The binder, an antibody Fv, covers a helical surface on a MarR-family DNA-binding transcriptional regulator from Hyphomicrobiales, where charged side chains mingle with alanines and tryptophans. Every structure and binding effect here is computed; none is measured.

Target: MTSTPDDAAVSAWVALARAYRLAFATFEARLKAENLPPMAWYDALWELEKAGEAGLRPFELEQAMLFEQYNLSRLVERLARAGLVERCPCPEDRRGQVLSITAEGKATRARMWRVYGAALAETIGGRLDDGELRLLADLLRKLG

Starting binder: VH: QVQLQQWGAGLLKPSETLSLTCGVYGESFSDYLWSWVRQPPGKRLEWIGEIFHKRFTLYHPSLKSRVTISLDMSKNQFSLNLTSVTAADTAVYFCARVGLGPVVQLEPWGQGTLVTVSS VL: DIQMTQSPSFVSASVGDRVTITCRASQGIFSWLAWYQQKPGKAPKLVIYAASNLESGVPSRFSGSGSGTEFTLTISSLQPEDFATYYCQHGFIYISFGQGTKLEIK

Numbering is sequential along each chain. Binder residues are marked VH or VL, and unmarked residues belong to the target. The parent is the best design so far.

## Mutant 1

Problem: What does VH Asp31→Glu + Phe52→Met do?

Solution: It is expected to hurt. In the parent, VH Asp31 grazes Ala103, and VH Phe52 rests against Ala110 and Arg111. Flexible methionine may replace that flat ring poorly, but the mutant cannot be placed reliably and either replacement could be responsible.

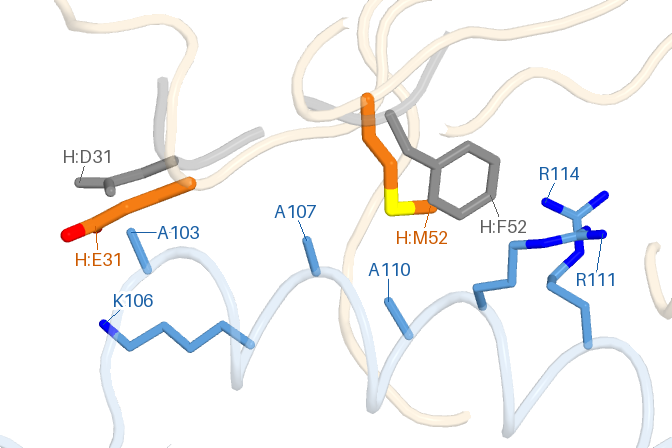
VH Asp31→Glu + Phe52→Met near Ala103, Ala110 and Arg111, with old side chains gray, new ones orange and target residues blue. These views use one predicted model apiece and draw its polar contacts as dashes; the text counts only contacts that most of the models share.

## Mutant 2

Problem: How does VH His53→Ser, in CDR-H2, fare?

Solution: This replacement is expected to hurt. The histidine hydrogen-bonds to Glu104, which shorter serine may struggle to reach, although the mutant's binding geometry is uncertain.

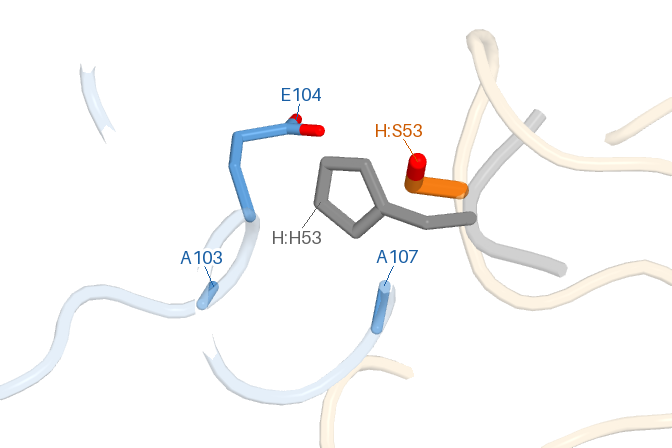
VH His53→Ser beside Ala103, Glu104 and Ala107.

## Mutant 3

Problem: What follows from VH Leu33→Gln + Leu58→Asn?

Solution: Together they are expected to hurt. The leucines lightly brush Ala110 and Arg114, respectively. Polar amides may suit these interface edges less well, but no dependable model of the complex emerges.

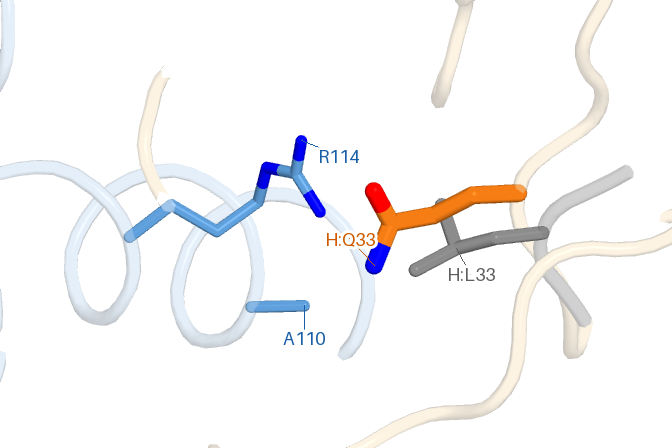
VH Leu33→Gln near Ala110 and Arg114.

## Mutant 4

Problem: What is the effect of VH Glu50→Trp + VL Phe92→Ile?

Solution: The pair is expected to hurt. Tryptophan cannot make VH Glu50's salt bridge with Arg114, and isoleucine lacks the ring that VL Phe92 lays over Gly117, Ala118 and Ala121. Either loss could matter, and the mutant's placement is unresolved.

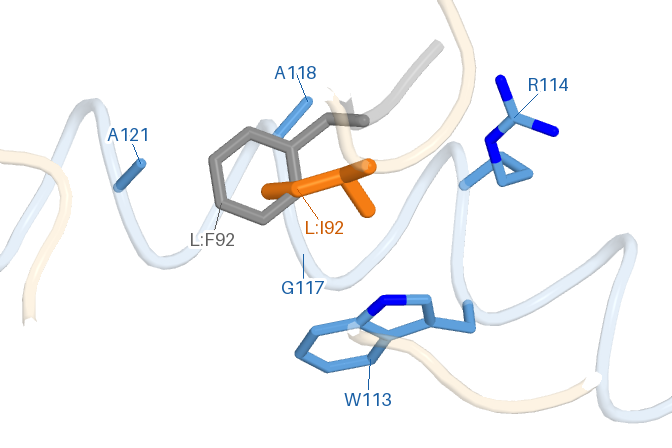
VL Phe92→Ile, overlaid on the parent's pose, with Arg114, Gly117, Ala118 and Ala121.

## Mutant 5

Problem: How does CDR-H3 respond to VH Leu100→Thr + Pro102→Leu?

Solution: The change is expected to help, and this mutant becomes the parent. VH Thr100 keeps the backbone hydrogen bond to Arg109 and adds contact with Ala110. VH Leu102 retains proline's packing and backbone bond with Trp113, though not its Trp46 contact. VH His53 also settles against Glu104. A closer fit may explain the gain, but neither replacement earns sole credit.

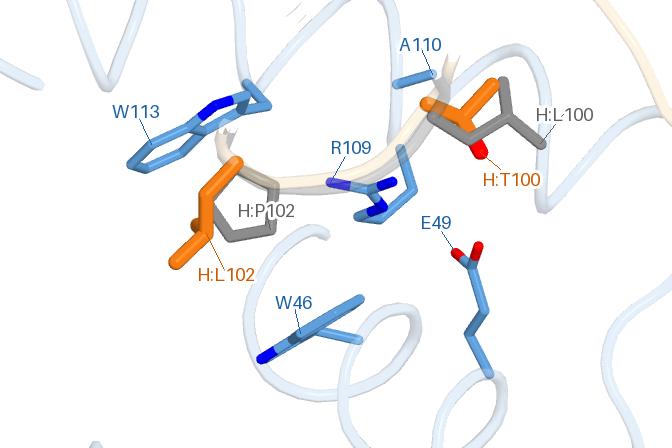
VH Leu100→Thr + Pro102→Leu with Trp46, Arg109, Ala110 and Trp113.

## Mutant 6

Problem: What about VH Asp31→Ser + Val104→Phe?

Solution: Expect this to hurt badly. In this parent, VH Asp31 forms a salt bridge with Lys106, and VH Val104 lies against Arg114. Serine removes the charge and phenylalanine may crowd the arginine, though no trustworthy structure confirms either explanation.

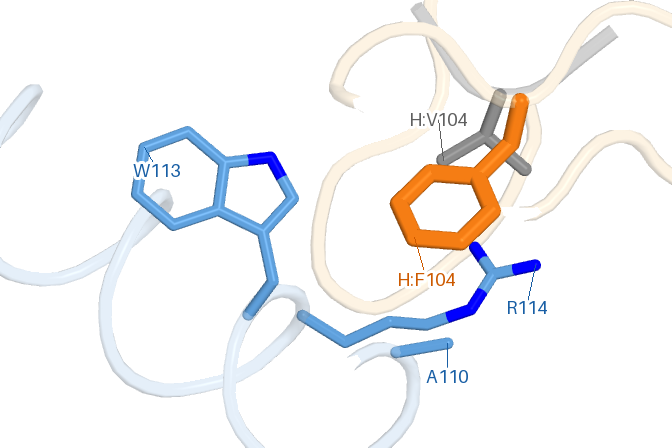
VH Val104→Phe near Ala110, Trp113 and Arg114.

## Mutant 7

Problem: What does VH Phe56→Met + Leu58→Trp do in CDR-H2?

Solution: It is expected to help, and both replacements carry forward. VH Phe56 only skims Glu104 and Thr108, whereas methionine fits against Ala107. VH Leu58 has no persistent contact, but tryptophan reaches Arg111, Arg114 and Val115. A broad ring suits arginine's flat end and hydrocarbon stem, perhaps outweighing losses elsewhere, including VH Arg55's salt bridge with Glu104.

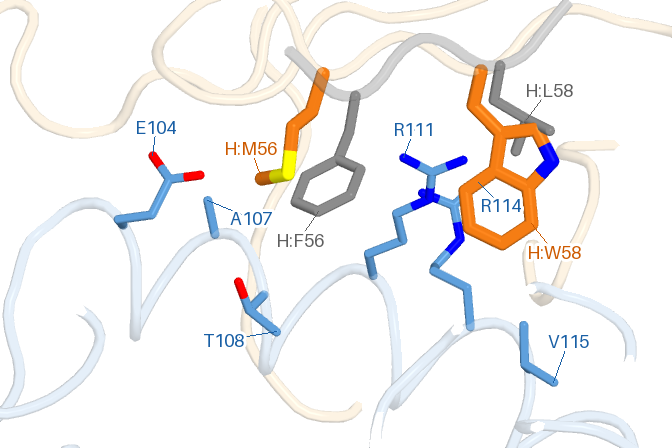
VH Phe56→Met + Leu58→Trp with Ala107, Arg111, Arg114 and Val115.

## Mutant 8

Problem: How does VH Asp31→Gly + VH Val103→Thr + VL Trp32→Asn compare?

Solution: The trio is expected to help, giving a new parent. None of the new residues holds a steady contact, and VL Trp32's packing with Trp113 disappears. Elsewhere, VL Gln27 gains contact with Glu122 and a hydrogen bond to the Ala118 backbone, VH Met56 meets Glu104, and VL Phe92 loses some contacts. The benefit may therefore be indirect.

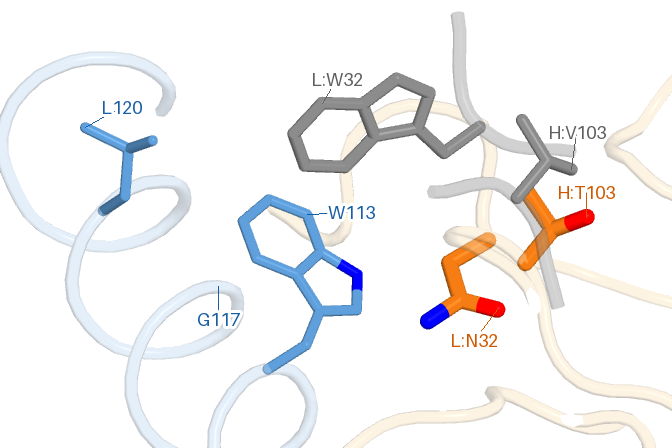
VL Trp32→Asn + VH Val103→Thr near Trp113, Gly117 and Leu120.

## Mutant 9

Problem: What comes of VH Met56→Ile + VL Ile93→Gly?

Solution: Little difference is expected, so the parent stays. VH Met56 contacts Glu104, Thr108 and Arg111, while isoleucine only grazes Glu104 and Arg111. Glycine gives up VL Ile93's packing with Glu34 and Val115 but keeps its backbone bond to Arg114 and adds further hydrogen bonding there, which may compensate.

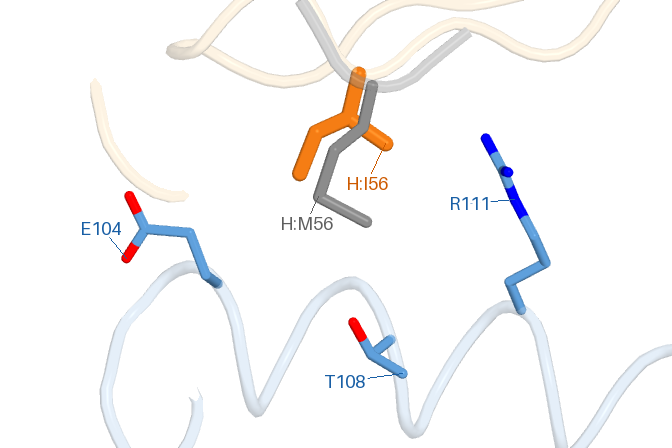
VH Met56→Ile with Glu104, Thr108 and Arg111.

## Mutant 10

Problem: What does VL Phe92→Ser do in CDR-L3?

Solution: On its own, it is expected to hurt greatly. The ring covers Trp113, Arg114, Gly117 and Ala118, while serine offers just a backbone hydrogen bond to Arg114. Small glycine and alanine residues leave a helix face open to a flat ring, and the new hydrogen bonds apparently cannot replace that cover.

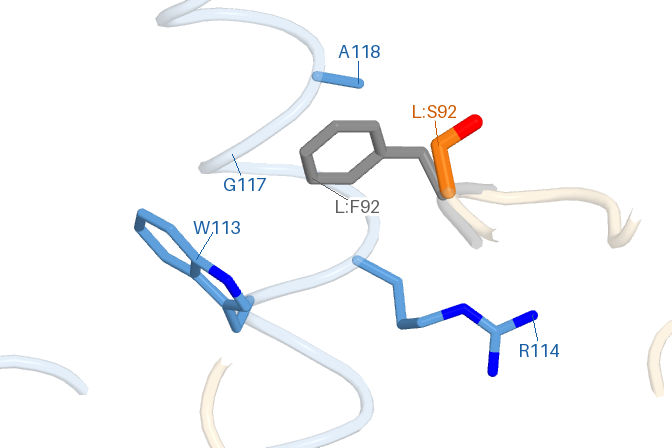
VL Phe92→Ser with Trp113, Arg114, Gly117 and Ala118.

## Mutant 11

Problem: How does VH Met56→Glu + VL Ile93→Thr fare?

Solution: These are expected to hurt severely, and the complex cannot be modelled with confidence. Since VL position 93 tolerates glycine in mutant 9, suspicion falls on putting a negative charge where VH Met56 meets acidic Glu104. That cause is not isolated.

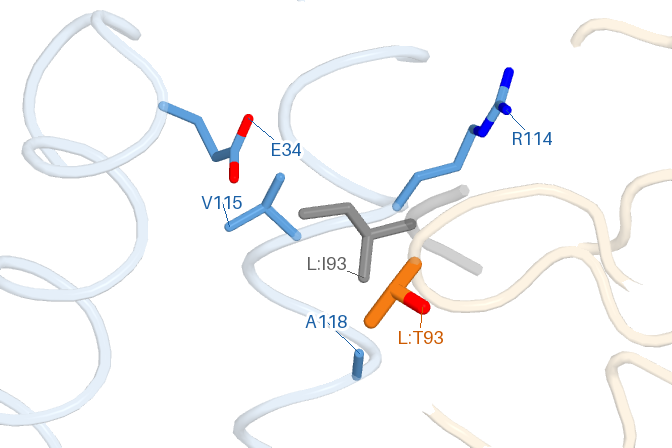
VL Ile93→Thr, overlaid on the parent's pose, with Glu34, Arg114 and Val115.

## Mutant 12

Problem: What results from VH Gly101→Val + VL Ile93→Phe + VL Tyr94→Phe?

Solution: The expected effect is roughly neutral, and the parent is kept. Valine reaches Trp46 and bonds through the backbone to Arg109, though VH Thr100 loses its own bond there. VL Phe93 contacts Val115 and Ala118 and keeps the Arg114 backbone bond. Removing VL Tyr94's hydroxyl ends its hydrogen bond to Glu34. Gains and losses seem to cancel.

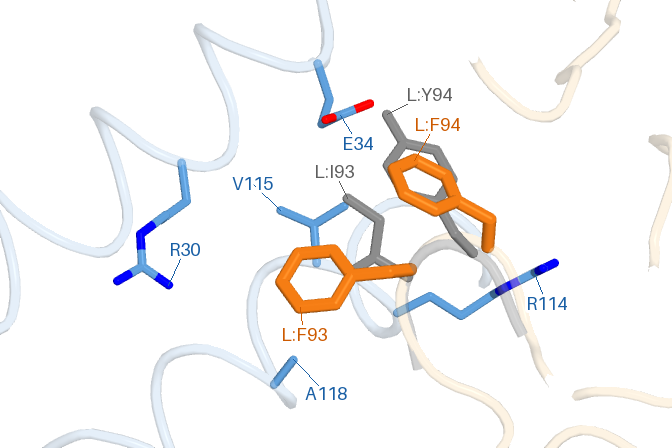
VL Ile93→Phe + Tyr94→Phe with Glu34, Arg114, Val115 and Ala118.

## Mutant 13

Problem: What does VH His53→Ser do in the present parent?

Solution: Here it is expected to help, and it is carried forward. Unlike in mutant 2, the histidine has no Glu104 hydrogen bond to lose, which may explain the reversal. The contacts do not explain the gain itself: serine has no lasting contact either, and VH Met56 and Thr57 lose backbone bonds to Arg111.

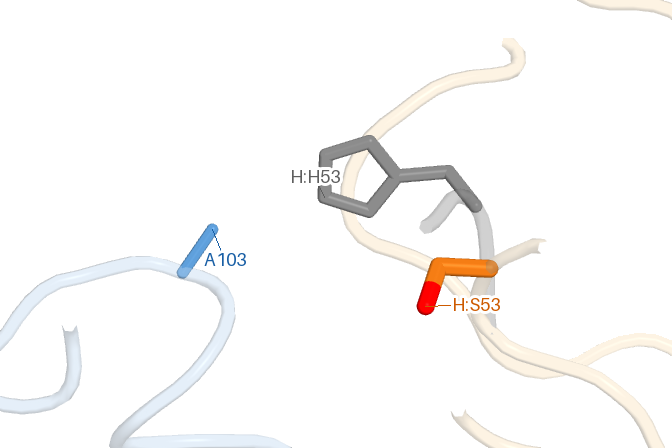
VH His53→Ser near Ala103.

## Mutant 14

Problem: What is the effect of VH Met56→Gly?

Solution: Removing the side chain is expected to hurt. Methionine's contact with Glu104 vanishes, and VH Phe52 trades Ala103 and Glu104 for Arg111. New hydrogen bonds, from VH Ser53 to Glu104 and VH Trp58 to Glu34, apparently fail to offset the lost packing.

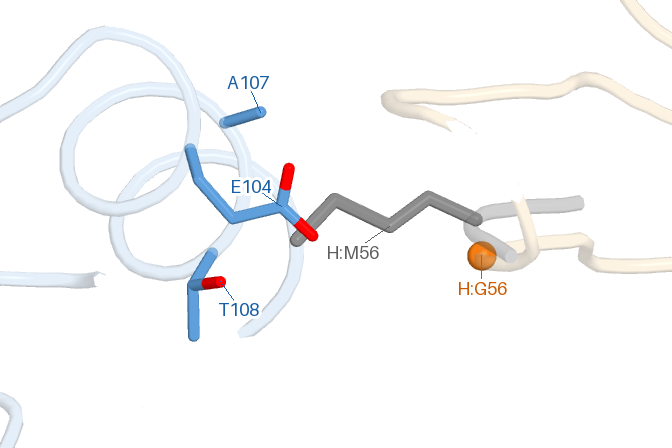
VH Met56→Gly with Glu104, Ala107 and Thr108.

## Mutant 15

Problem: What about VH Trp58→Glu + VH Gly101→Gln + VL Ile29→Lys?

Solution: The combination is expected to hurt considerably. It removes the ring against Arg111, enlarges a glycine near Arg109 and Trp113, and puts a charge where isoleucine brushes Ala121. With no reliable structure, blame cannot be divided.

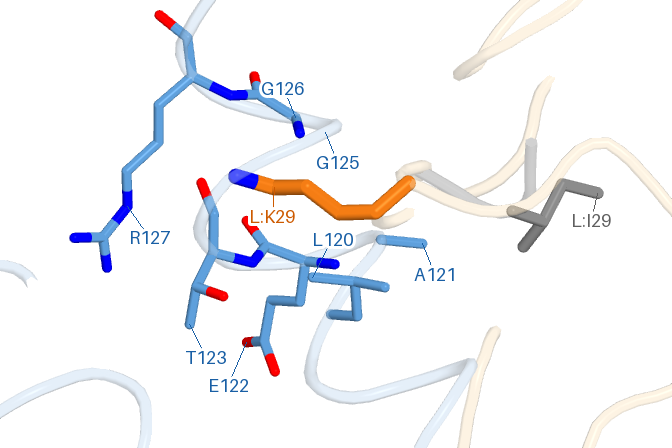
VL Ile29→Lys, overlaid on the parent's pose, near Leu120, Ala121 and Glu122.

## Mutant 16

Problem: How does VH Met56→Tyr + VL Ile29→Tyr + VL Ile95→Glu compare?

Solution: It is expected to hurt a great deal. Tyrosines may crowd the sites beside Glu104 and Ala121, while glutamate replaces VL Ile95's nonpolar contact with Arg114. These remain guesses, because the mutant's docking is uncertain.

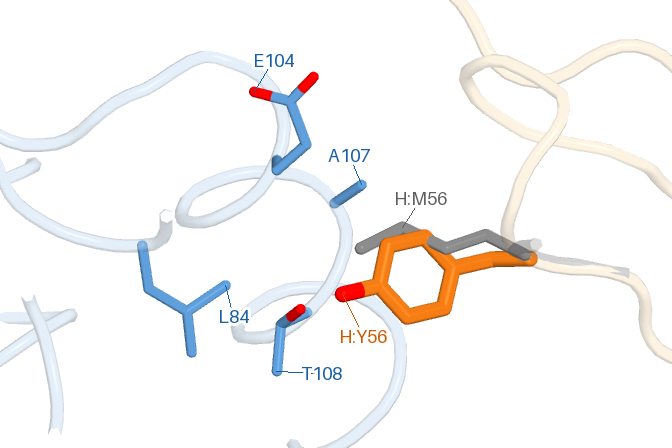
VH Met56→Tyr, overlaid on the parent's pose, with Glu104, Ala107 and Thr108.

## Mutant 17

Problem: What does VH Trp58→Asp do?

Solution: The swap is expected to hurt. Aspartate forms a salt bridge with Arg111, and VH Thr57 regains its backbone bond there, but tryptophan's packing is gone. Covering this arginine seems worth more than pairing with its charge.

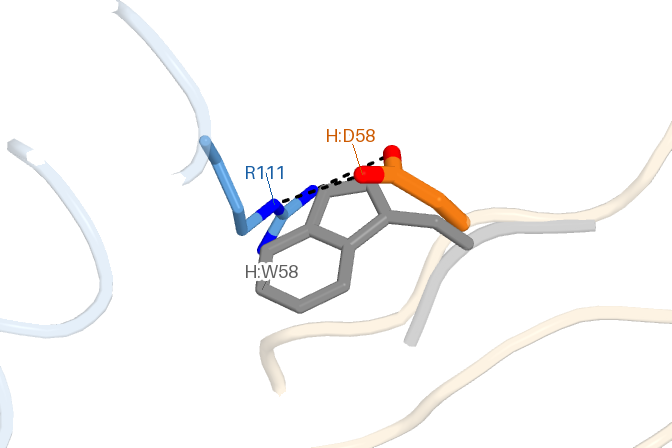
VH Trp58→Asp beside Arg111.

## What the target wants

The best design is mutant 13, predicted to bind far better than the start. It carries VH Asp31→Gly + His53→Ser + Phe56→Met + Leu58→Trp + Leu100→Thr + Pro102→Leu + Val103→Thr, together with VL Trp32→Asn.

Final binder: VH: QVQLQQWGAGLLKPSETLSLTCGVYGESFSGYLWSWVRQPPGKRLEWIGEIFSKRMTWYHPSLKSRVTISLDMSKNQFSLNLTSVTAADTAVYFCARVGTGLTVQLEPWGQGTLVTVSS VL: DIQMTQSPSFVSASVGDRVTITCRASQGIFSNLAWYQQKPGKAPKLVIYAASNLESGVPSRFSGSGSGTEFTLTISSLQPEDFATYYCQHGFIYISFGQGTKLEIK

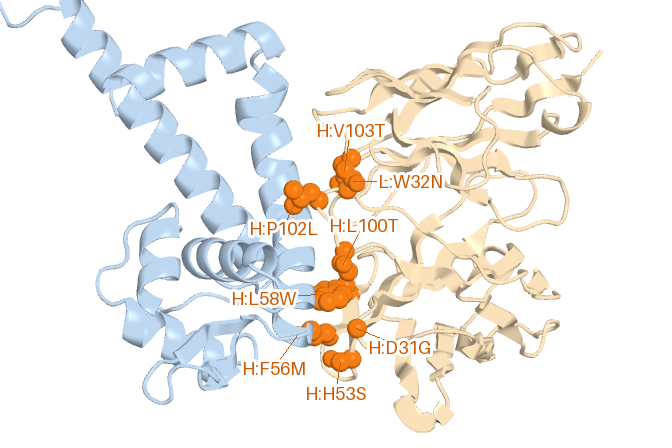
The final complex, with the target pale blue, the binder pale orange and side chains that differ from the start as orange spheres.

The predictions favor nonpolar cover along the helical stretch from Ala103 to Glu122. Single replacements give the clearest support: an aromatic ring at VL 92 over Gly117 and Ala118, tryptophan at VH 58 against Arg111, and a side chain such as methionine at VH 56 beside Glu104.

Other features of the modelled interface are not tested singly. VH Glu50 pairs with Arg114, which VH Val104 and VL Ile95 flank. VH Thr100 and Leu102 make backbone bonds to Arg109 and Trp113, VH Phe52 covers Ala103 and Ala107, and VL Phe30 covers Leu120 and Ala121. VL 93 bonds to Arg114 through its backbone, with some freedom of side chain.

The predictions argue against shrinking VL 92 to serine or VH 56 to glycine, trading the VH 58 ring for a charge and, less certainly, placing an acid near Glu104. They favor serine at VH 53 only in a parent whose histidine no longer bonds to Glu104.